Researcher: The target is a histidine kinase from Actinosynnema, possibly just one domain of it.

Target sequence: MTLLIPLVNLERLTEATRYDTTSPALRGKLDLLVKQSADRLGMKIGLANFVMGATTHAIASHGADTGMIEAGIPAEWSFCSRVVLTGCDYTVTDATADPSWQDTPAVTVIGARSYAGVPLVAPNGQVVGAHCVVDSKRREFDAAELAHLRESAKEIMRVMQDYRSTTEG

Starting minibinder: SLSEEQKEEIEEVFEEFNEKSSELARELERRVEFNGGKLTEESFEIMEEMNELFHEMIEEVKEVQRQ

Here is the predicted structure of the unmutated complex.
Amino acid sequence: MTLLIPLVNLERLTEATRYDTTSPALRGKLDLLVKQSADRLGMKIGLANFVMGATTHAIASHGADTGMIEAGIPAEWSFCSRVVLTGCDYTVTDATADPSWQDTPAVTVIGARSYAGVPLVAPNGQVVGAHCVVDSKRREFDAAELAHLRESAKEIMRVMQDYRSTTEG
Amino acid sequence: SLSEEQKEEIEEVFEEFNEKSSELARELERRVEFNGGKLTEESFEIMEEMNELFHEMIEEVKEVQRQ
């Protein structure tokens, strides 16, 4: 089943759509923030992804193939879906050795091996996506590194507020 | 606040988006499997189409909210 039913939540999806993620100015600011996370943690790829019902969409990226970054991918291929489903940080030390991931397109098609991701939480409490770092190498993450990612995620959402549509109600 | 009509319209937009994006996601999975786990030009076209659907959905929701 390609629809992840817990991801299909009207309040969550409505909040996600309020941000003008097509703005080049927003994209430029967010790309710098995810780059800072990747650099700080020594990881190749930094991302901010919105997670929808069946697909994920990068709203910021650093270090990844441009074609893959600009494209939508199935939510089941993305580690970020786990972050949104639980509302919690999620780490994978080695996806090639993880029974949940080793035979999935995240590994076999995309080539991801290590992942650390944290929720992107909107002011109304909705988890609209995840901020993450990814690499093709095995990597353990500690609590201090996750704390840095959470700080970056908060800054991402703070910047996003300047690009949020005003609600008339 | 959104009217009840606007809320129903937005829900319909999301339902259509979820249905269409699920169809594209399944098609992408089938094509990748058929091609031995490799992304092809057709695979990237499907991925771009999923992004286009996402942006169209955003614009439709914004249009409903402006009414």

All structures and binding effects discussed here are computed predictions rather than measurements.

What do E29R, in the binder's first helix, and Q65H, in its second, do in the first trial?

Modeller: Together they are predicted to strengthen binding, and both are kept. Binder Glu29 lay against target Trp77, close to the like charge of Glu76. Arg29 only grazes them here, but presumably ends that repulsion. His65 hydrogen-bonds to target Ser165, which glutamine hardly reached. Either mutation could be responsible.

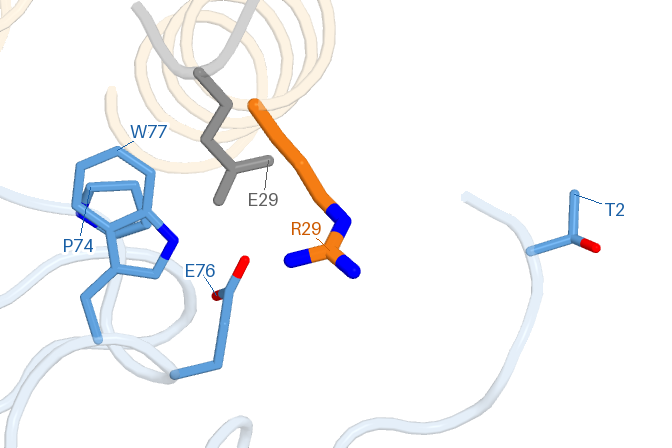
E29R near target Glu76 and Trp77, with the old side chain gray, the new one orange and target residues blue. Throughout, dashed lines are the polar contacts of just the one model drawn; the discussion ignores those that don't recur across predictions.

Researcher: What about adding N18E in the first helix?

Modeller: The modelled interaction gets stronger, so Glu18 joins the best design so far. Asparagine only brushed target Gly53, whereas glutamate hydrogen-bonds to the backbone of Gly53 and Ala54. Its longer reach probably brings the carboxylate up to that loop's amide groups.

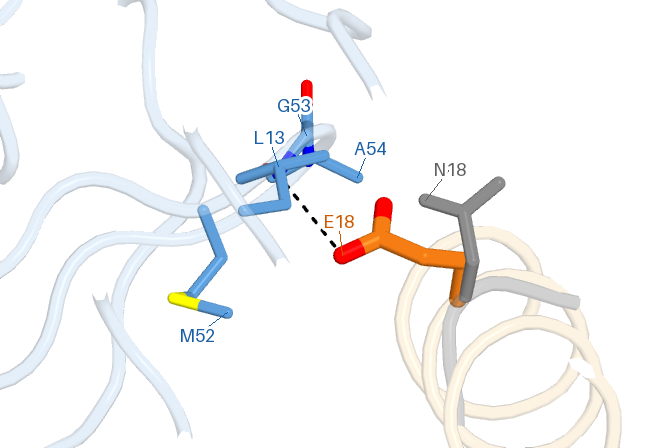
N18E with target Leu13, Met52, Gly53 and Ala54.

Researcher: And I58M, in the second helix?

Modeller: It is predicted to weaken binding and is not kept. Isoleucine rested against target Thr17 and Thr22, while methionine holds only Thr17. The binder's ends also lose touch with target Thr167. A branched side chain may fit better between the threonines.

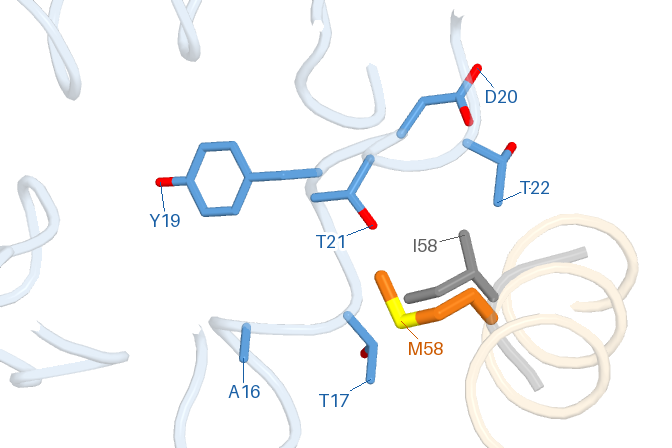
I58M with target Thr17, Thr22 and their neighbours.

Researcher: How do N51M and K62N fare in that helix?

Modeller: The pair is expected to hurt and is dropped. Met51 still touches target Ala71 but loses asparagine's hydrogen bond to His57. Asn62 hydrogen-bonds to target Asp20, where lysine made a salt bridge. Either lost polar interaction could account for the result.

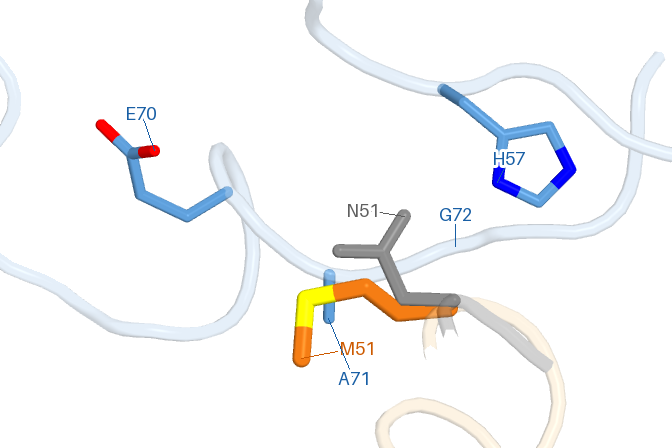
N51M with target His57, Glu70, Ala71 and Gly72.

Researcher: What happens with F54L and E59R, also in the second helix?

Modeller: This design is predicted to bind more weakly, so neither stays. Leu54 keeps target Met52 and His57 but, being smaller, no longer reaches Phe50. Arg59 removes a like charge near target Asp20, yet gives up glutamate's hydrogen bond to Thr22 and finds no lasting partner. Any relief of repulsion seems outweighed by the losses.

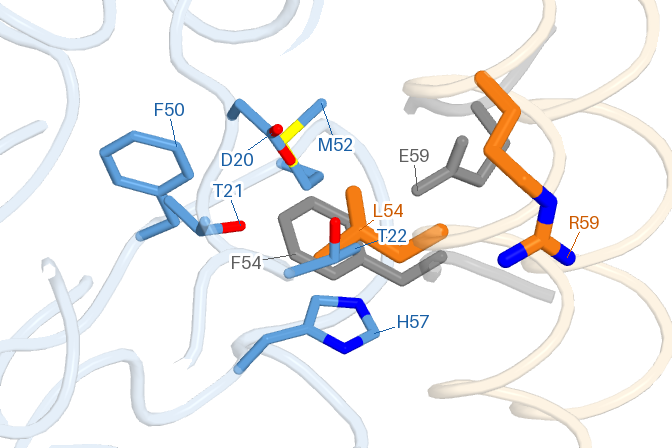
F54L and E59R with target Asp20, Thr22, Phe50, Met52 and His57.

Researcher: Suppose the second helix takes M47E and N51D.

Modeller: The modelled interaction gets much weaker, and both are discarded. Binder Met47 lay against target Met68, Gly72 and Ile73, with a backbone hydrogen bond to Gly72. Glutamate retains only Met68, and Asp51 loses the bond to target His57. Putting carboxylates against this largely nonpolar patch is probably costly, since they must shed water.

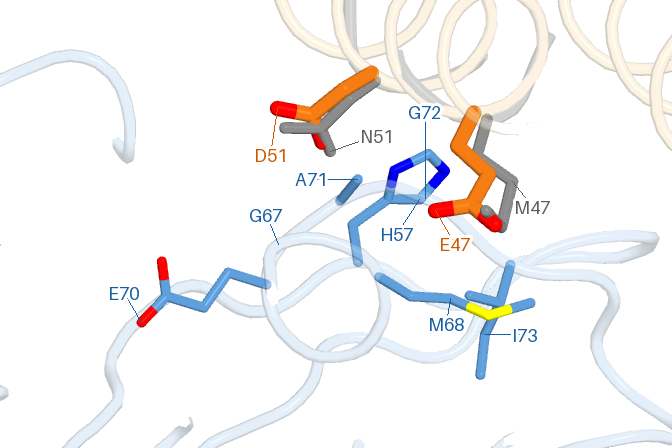
M47E and N51D with target His57, Met68, Ala71, Gly72 and Ile73.

Researcher: What do E11A and F17H do in the first helix?

Modeller: They are predicted to weaken binding and are left out. Ala11 touches target Leu10 as glutamate did. Binder Phe17 lay against target Met52, but the more polar histidine leaves it and merely skims Thr55. That looks the likelier cause, even though binder Met57 picks up contact with Met52.

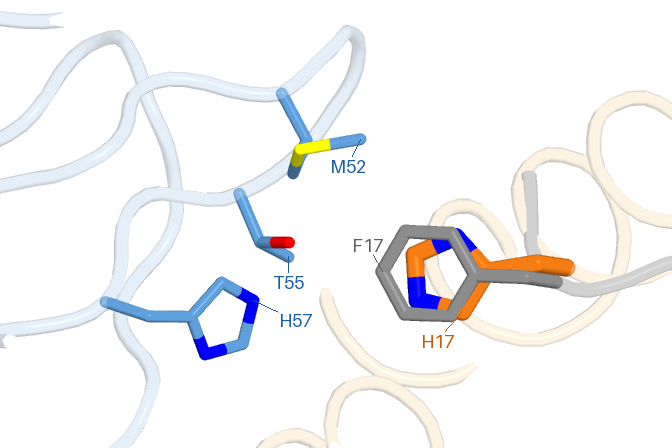
F17H with target Met52, Thr55 and His57.

Researcher: And S1Q, at the binder's N-terminus, with E11L?

Modeller: Predicted binding is about the same, and the best design so far stands. Gln1, like serine, scarcely meets target Thr167. Leu11 keeps the contact with target Leu10, so extra hydrophobicity there appears to add little.

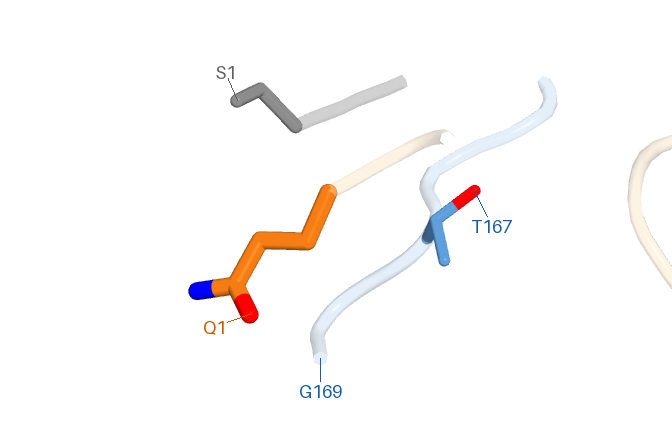
S1Q with target Thr167 and Gly169.

Researcher: How about M50I, M57V and I58M together in the second helix?

Modeller: The combination is expected to hurt and is not kept. Ile50 holds target Thr55 and Gly72 but loses Ile73, Val57 falls short of target Thr17, and Met58 again gives up Thr22. Reach may matter at 50 and 57, but I58M was already unfavourable alone, so their share is uncertain.

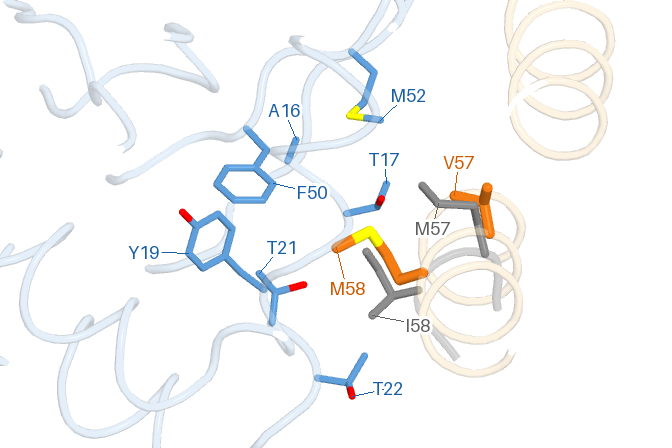
I58M and M57V with target Thr17, Thr22, Phe50 and Met52.

Researcher: What follows from F17A and R29A in the first helix?

Modeller: The design is predicted to bind far more weakly, and both are rejected. Ala17 cannot reach target Met52, and binder Phe14 loses that residue too. Arg29, which forms a salt bridge with target Glu76 in the best design so far, becomes an alanine that only grazes Trp77. Nonpolar contact and a charge pair vanish together, so their costs cannot be separated.

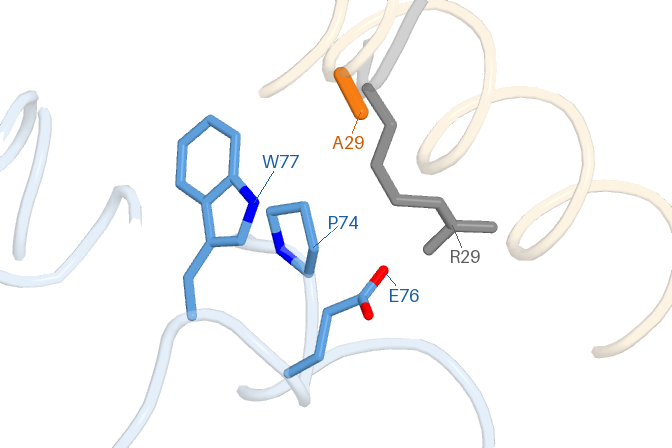
R29A with target Pro74, Glu76 and Trp77.

Researcher: What about S1D and L2D at the N-terminus?

Modeller: The modelled interaction is essentially unchanged, and neither is adopted. Asp1 remains barely in contact. Asp2 trades leucine's contact with target Thr167 for a salt bridge to Arg18, while binder Gln6 hydrogen-bonds to Thr167. These exchanges may simply balance out.

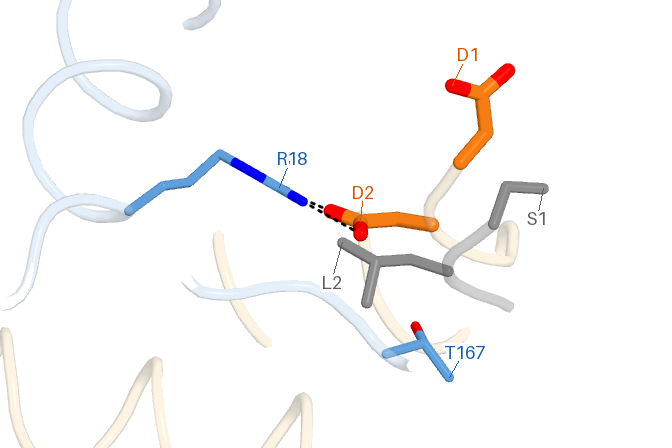
L2D and S1D with target Arg18 and Thr167.

Researcher: And F14L and A25V in the first helix, combined with I58M?

Modeller: This design is predicted to bind more tightly and becomes the best design so far, carrying all three. Binder Phe14 touched target Leu13 and Met52, whereas leucine settles along the target helix against Leu10, Leu13, Thr14 and Thr17. Val25 keeps alanine's contact with target Pro74 and adds Ala54, and binder Glu18 gains Leu13. Met58 loses target Thr22 as before, so the benefit probably comes from the first-helix mutations.

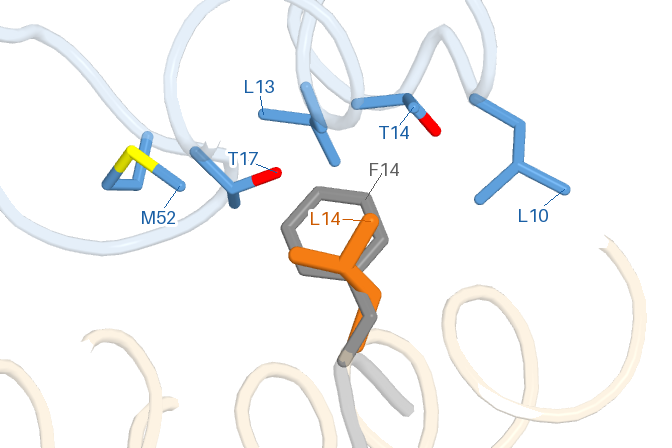
F14L with target Leu10, Leu13, Thr14, Thr17 and Met52.

Researcher: What do R26H in the first helix and F44Y and F54E in the second do?

Modeller: They are predicted to weaken binding greatly and are dropped. The binder adopts a different pose. His26 loses arginine's faint contact with target Leu4, and residue 44 moves from target Met68 to Ala71. Glu54 leaves target His57 and hydrogen-bonds to Thr55 and the backbone of Gly53 and Ala54. A charge replacing the ring between Met52 and His57 may drive the shift, and the new bonds apparently do not compensate.

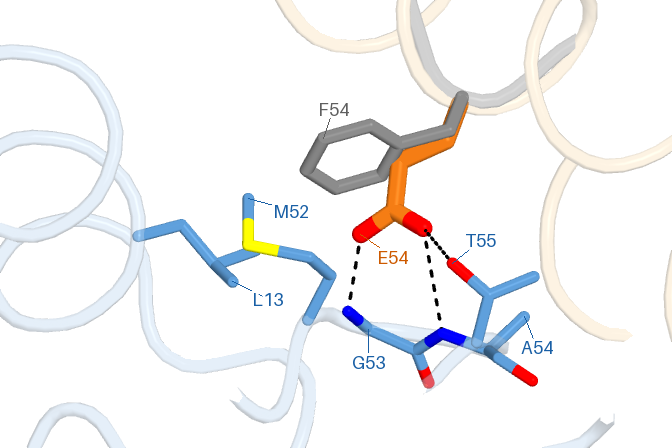
F54E with target Met52, Gly53, Ala54 and Thr55, the old binder laid onto the new pose.

Researcher: How do L2I, L14V and M47L compare?

Modeller: Predicted binding hardly changes, so they are not kept. Ile2 adds a backbone hydrogen bond to target Thr167, while the shorter Val14 loses target Thr17. Leu47 rests against target Met68 and Ile73 but lacks the backbone bond to Gly72, and binder Glu18 loses its bond to Ala54. These aliphatic swaps seem tolerated, perhaps because gains offset losses.

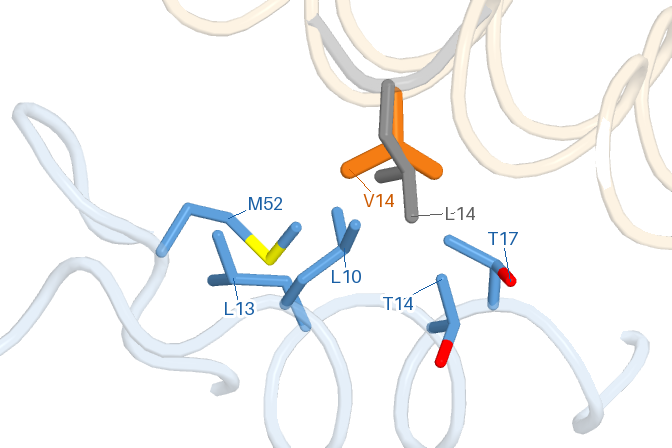
L14V with target Leu10, Leu13, Thr14, Thr17 and Met52.

Researcher: And L14F, F17H and F54Y, across both helices?

Modeller: The modelled interaction becomes far weaker, and none is retained. Phe14 touches the same target residues as leucine, but His17 again abandons target Met52. Tyr54 keeps target Met52 and His57 and adds a hydrogen bond to Thr21, while binder Glu59 loses its bond to Thr22. Position 17 is a suspect again, though it has not been changed alone.

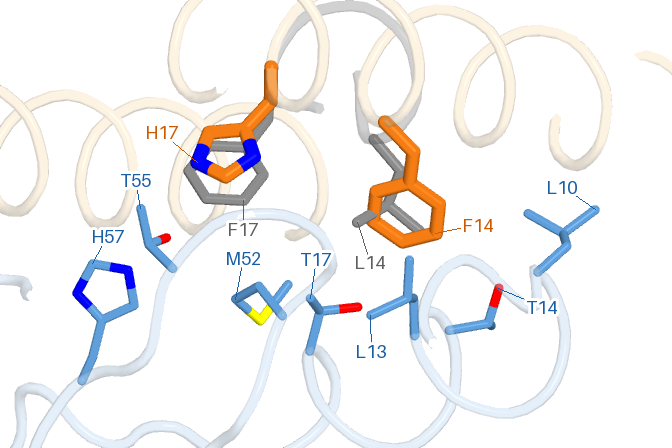
L14F and F17H with target Leu10, Leu13, Thr14, Thr17, Met52 and Thr55.

Researcher: What does M58V do by itself?

Modeller: It is expected neither to help nor to hurt, so Met58 stays. Valine touches target Thr22 instead of Thr17. Binder Phe54 regains target Phe50, while binder Leu14 loses Leu10 and Thr14. Isoleucine, which did better than methionine earlier, reached both threonines, so touching just one may be less useful.

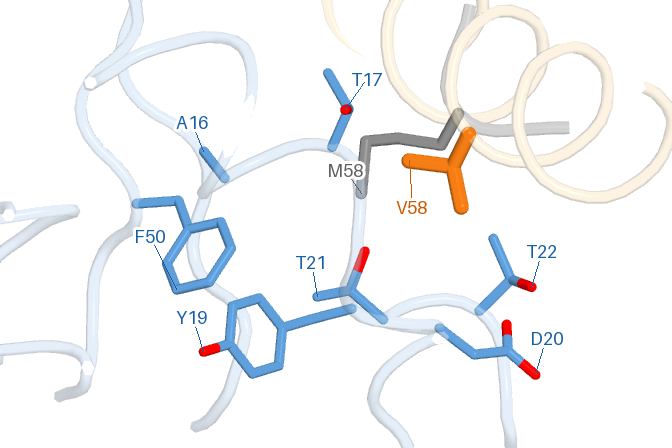
M58V with target Thr17, Thr22 and Phe50.

Researcher: What about S21A in the first helix and R66H near the C-terminus?

Modeller: Binding is predicted to stay about level, and neither is taken up. Residue 21 only skims target Ala54 and Thr55 in either form, and residue 66 has no stable partner, so there seems little to gain or lose.

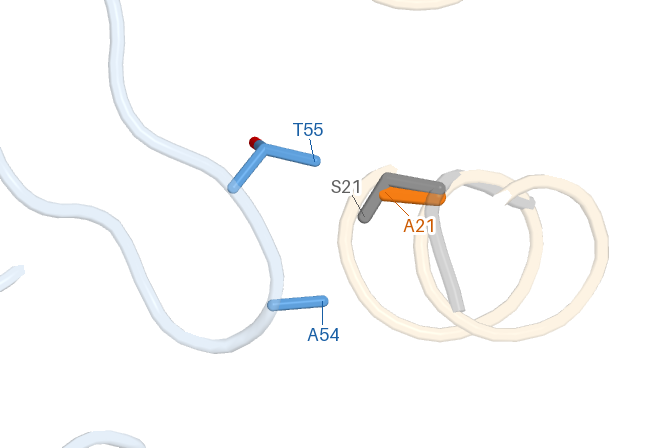
S21A with target Ala54 and Thr55.

Researcher: And L28F in the first helix, L39V in the connecting loop and M50F in the second helix?

Modeller: These are expected to hurt and are set aside. Phe28 keeps target Pro74 and Trp77, and Phe50 adds Pro74 to methionine's contacts. Val39 loses target Trp77 and Pro105, retaining Val109 and gaining Met68. The shorter loop residue or crowding by the rings could be responsible, but the contacts do not settle it.

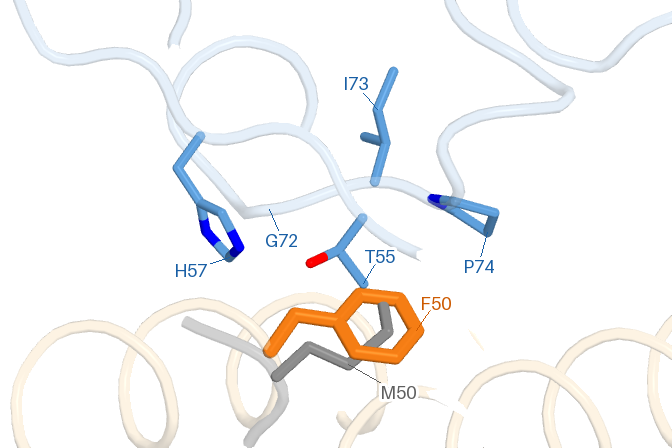
M50F with target Thr55, His57, Gly72, Ile73 and Pro74.

Researcher: What does L14F do alone?

Modeller: It is predicted to weaken binding, so Leu14 stays. The ring still touches target Leu10, Leu13 and Thr17 but loses Thr14, and binder Glu18 loses Leu13. This isolates position 14 and supports a contribution from leucine to the earlier gain, probably through a better fit against the target helix.

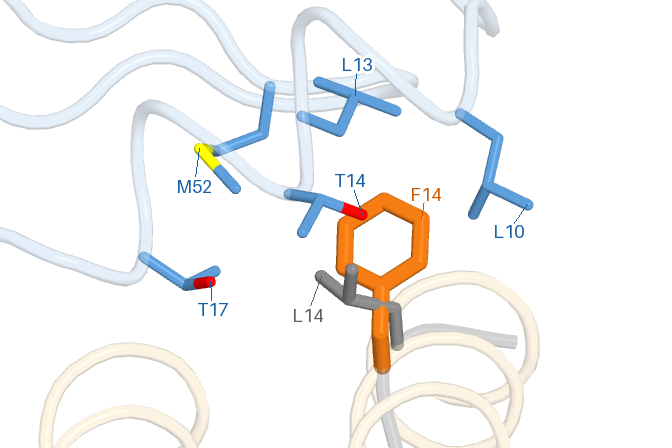
L14F with target Leu10, Leu13, Thr14, Thr17 and Met52.

Researcher: Which design is best overall, and what does this target want?

Modeller: The best carries F14L, N18E, A25V, E29R, I58M and Q65H. It is predicted to bind far more tightly than the starting design, with a confidently modelled interface.

Final sequence: SLSEEQKEEIEEVLEEFEEKSSELVRELRRRVEFNGGKLTEESFEIMEEMNELFHEMMEEVKEVHRQ

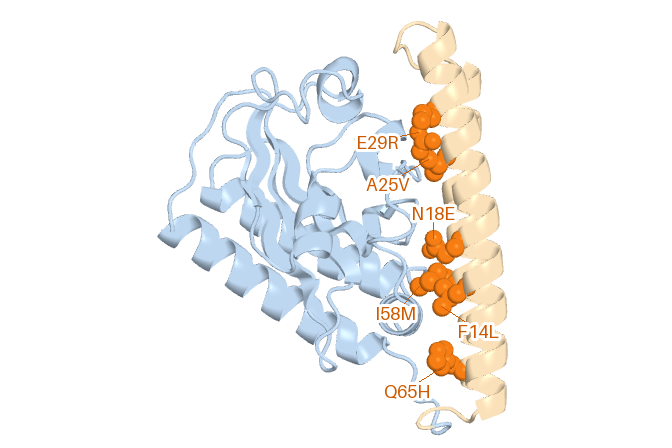
The final complex, with the target pale blue, the binder pale orange and side chains that differ from the start as orange spheres.

Modeller: The predictions favor leucine over phenylalanine at binder position 14, against the target helix from Leu10 to Thr17, and glutamate at 18 for the backbone of target Gly53 and Ala54. Isoleucine did better than methionine at 58 when compared alone, although the best design carries methionine.

Other preferences rest on combined mutations. They point to binder Phe17 and Phe54 around target Met52, nonpolar side chains at 47 and 50 along the target's Gly72 loop, and aliphatic ones at 25, 28 and 39 around target Pro74 and Trp77. The favored polar pairings are binder Arg29 with target Glu76, Asn51 with His57, Lys62 with Asp20, Glu59 with Thr22 and His65 with Ser165.

The predictions argue against acidic residues at binder positions 47, 51 and 54, small or polar replacements for Phe17, and a negative charge facing target Glu76. Binder positions 1, 2, 11, 21 and 66 appear tolerant of the substitutions tried.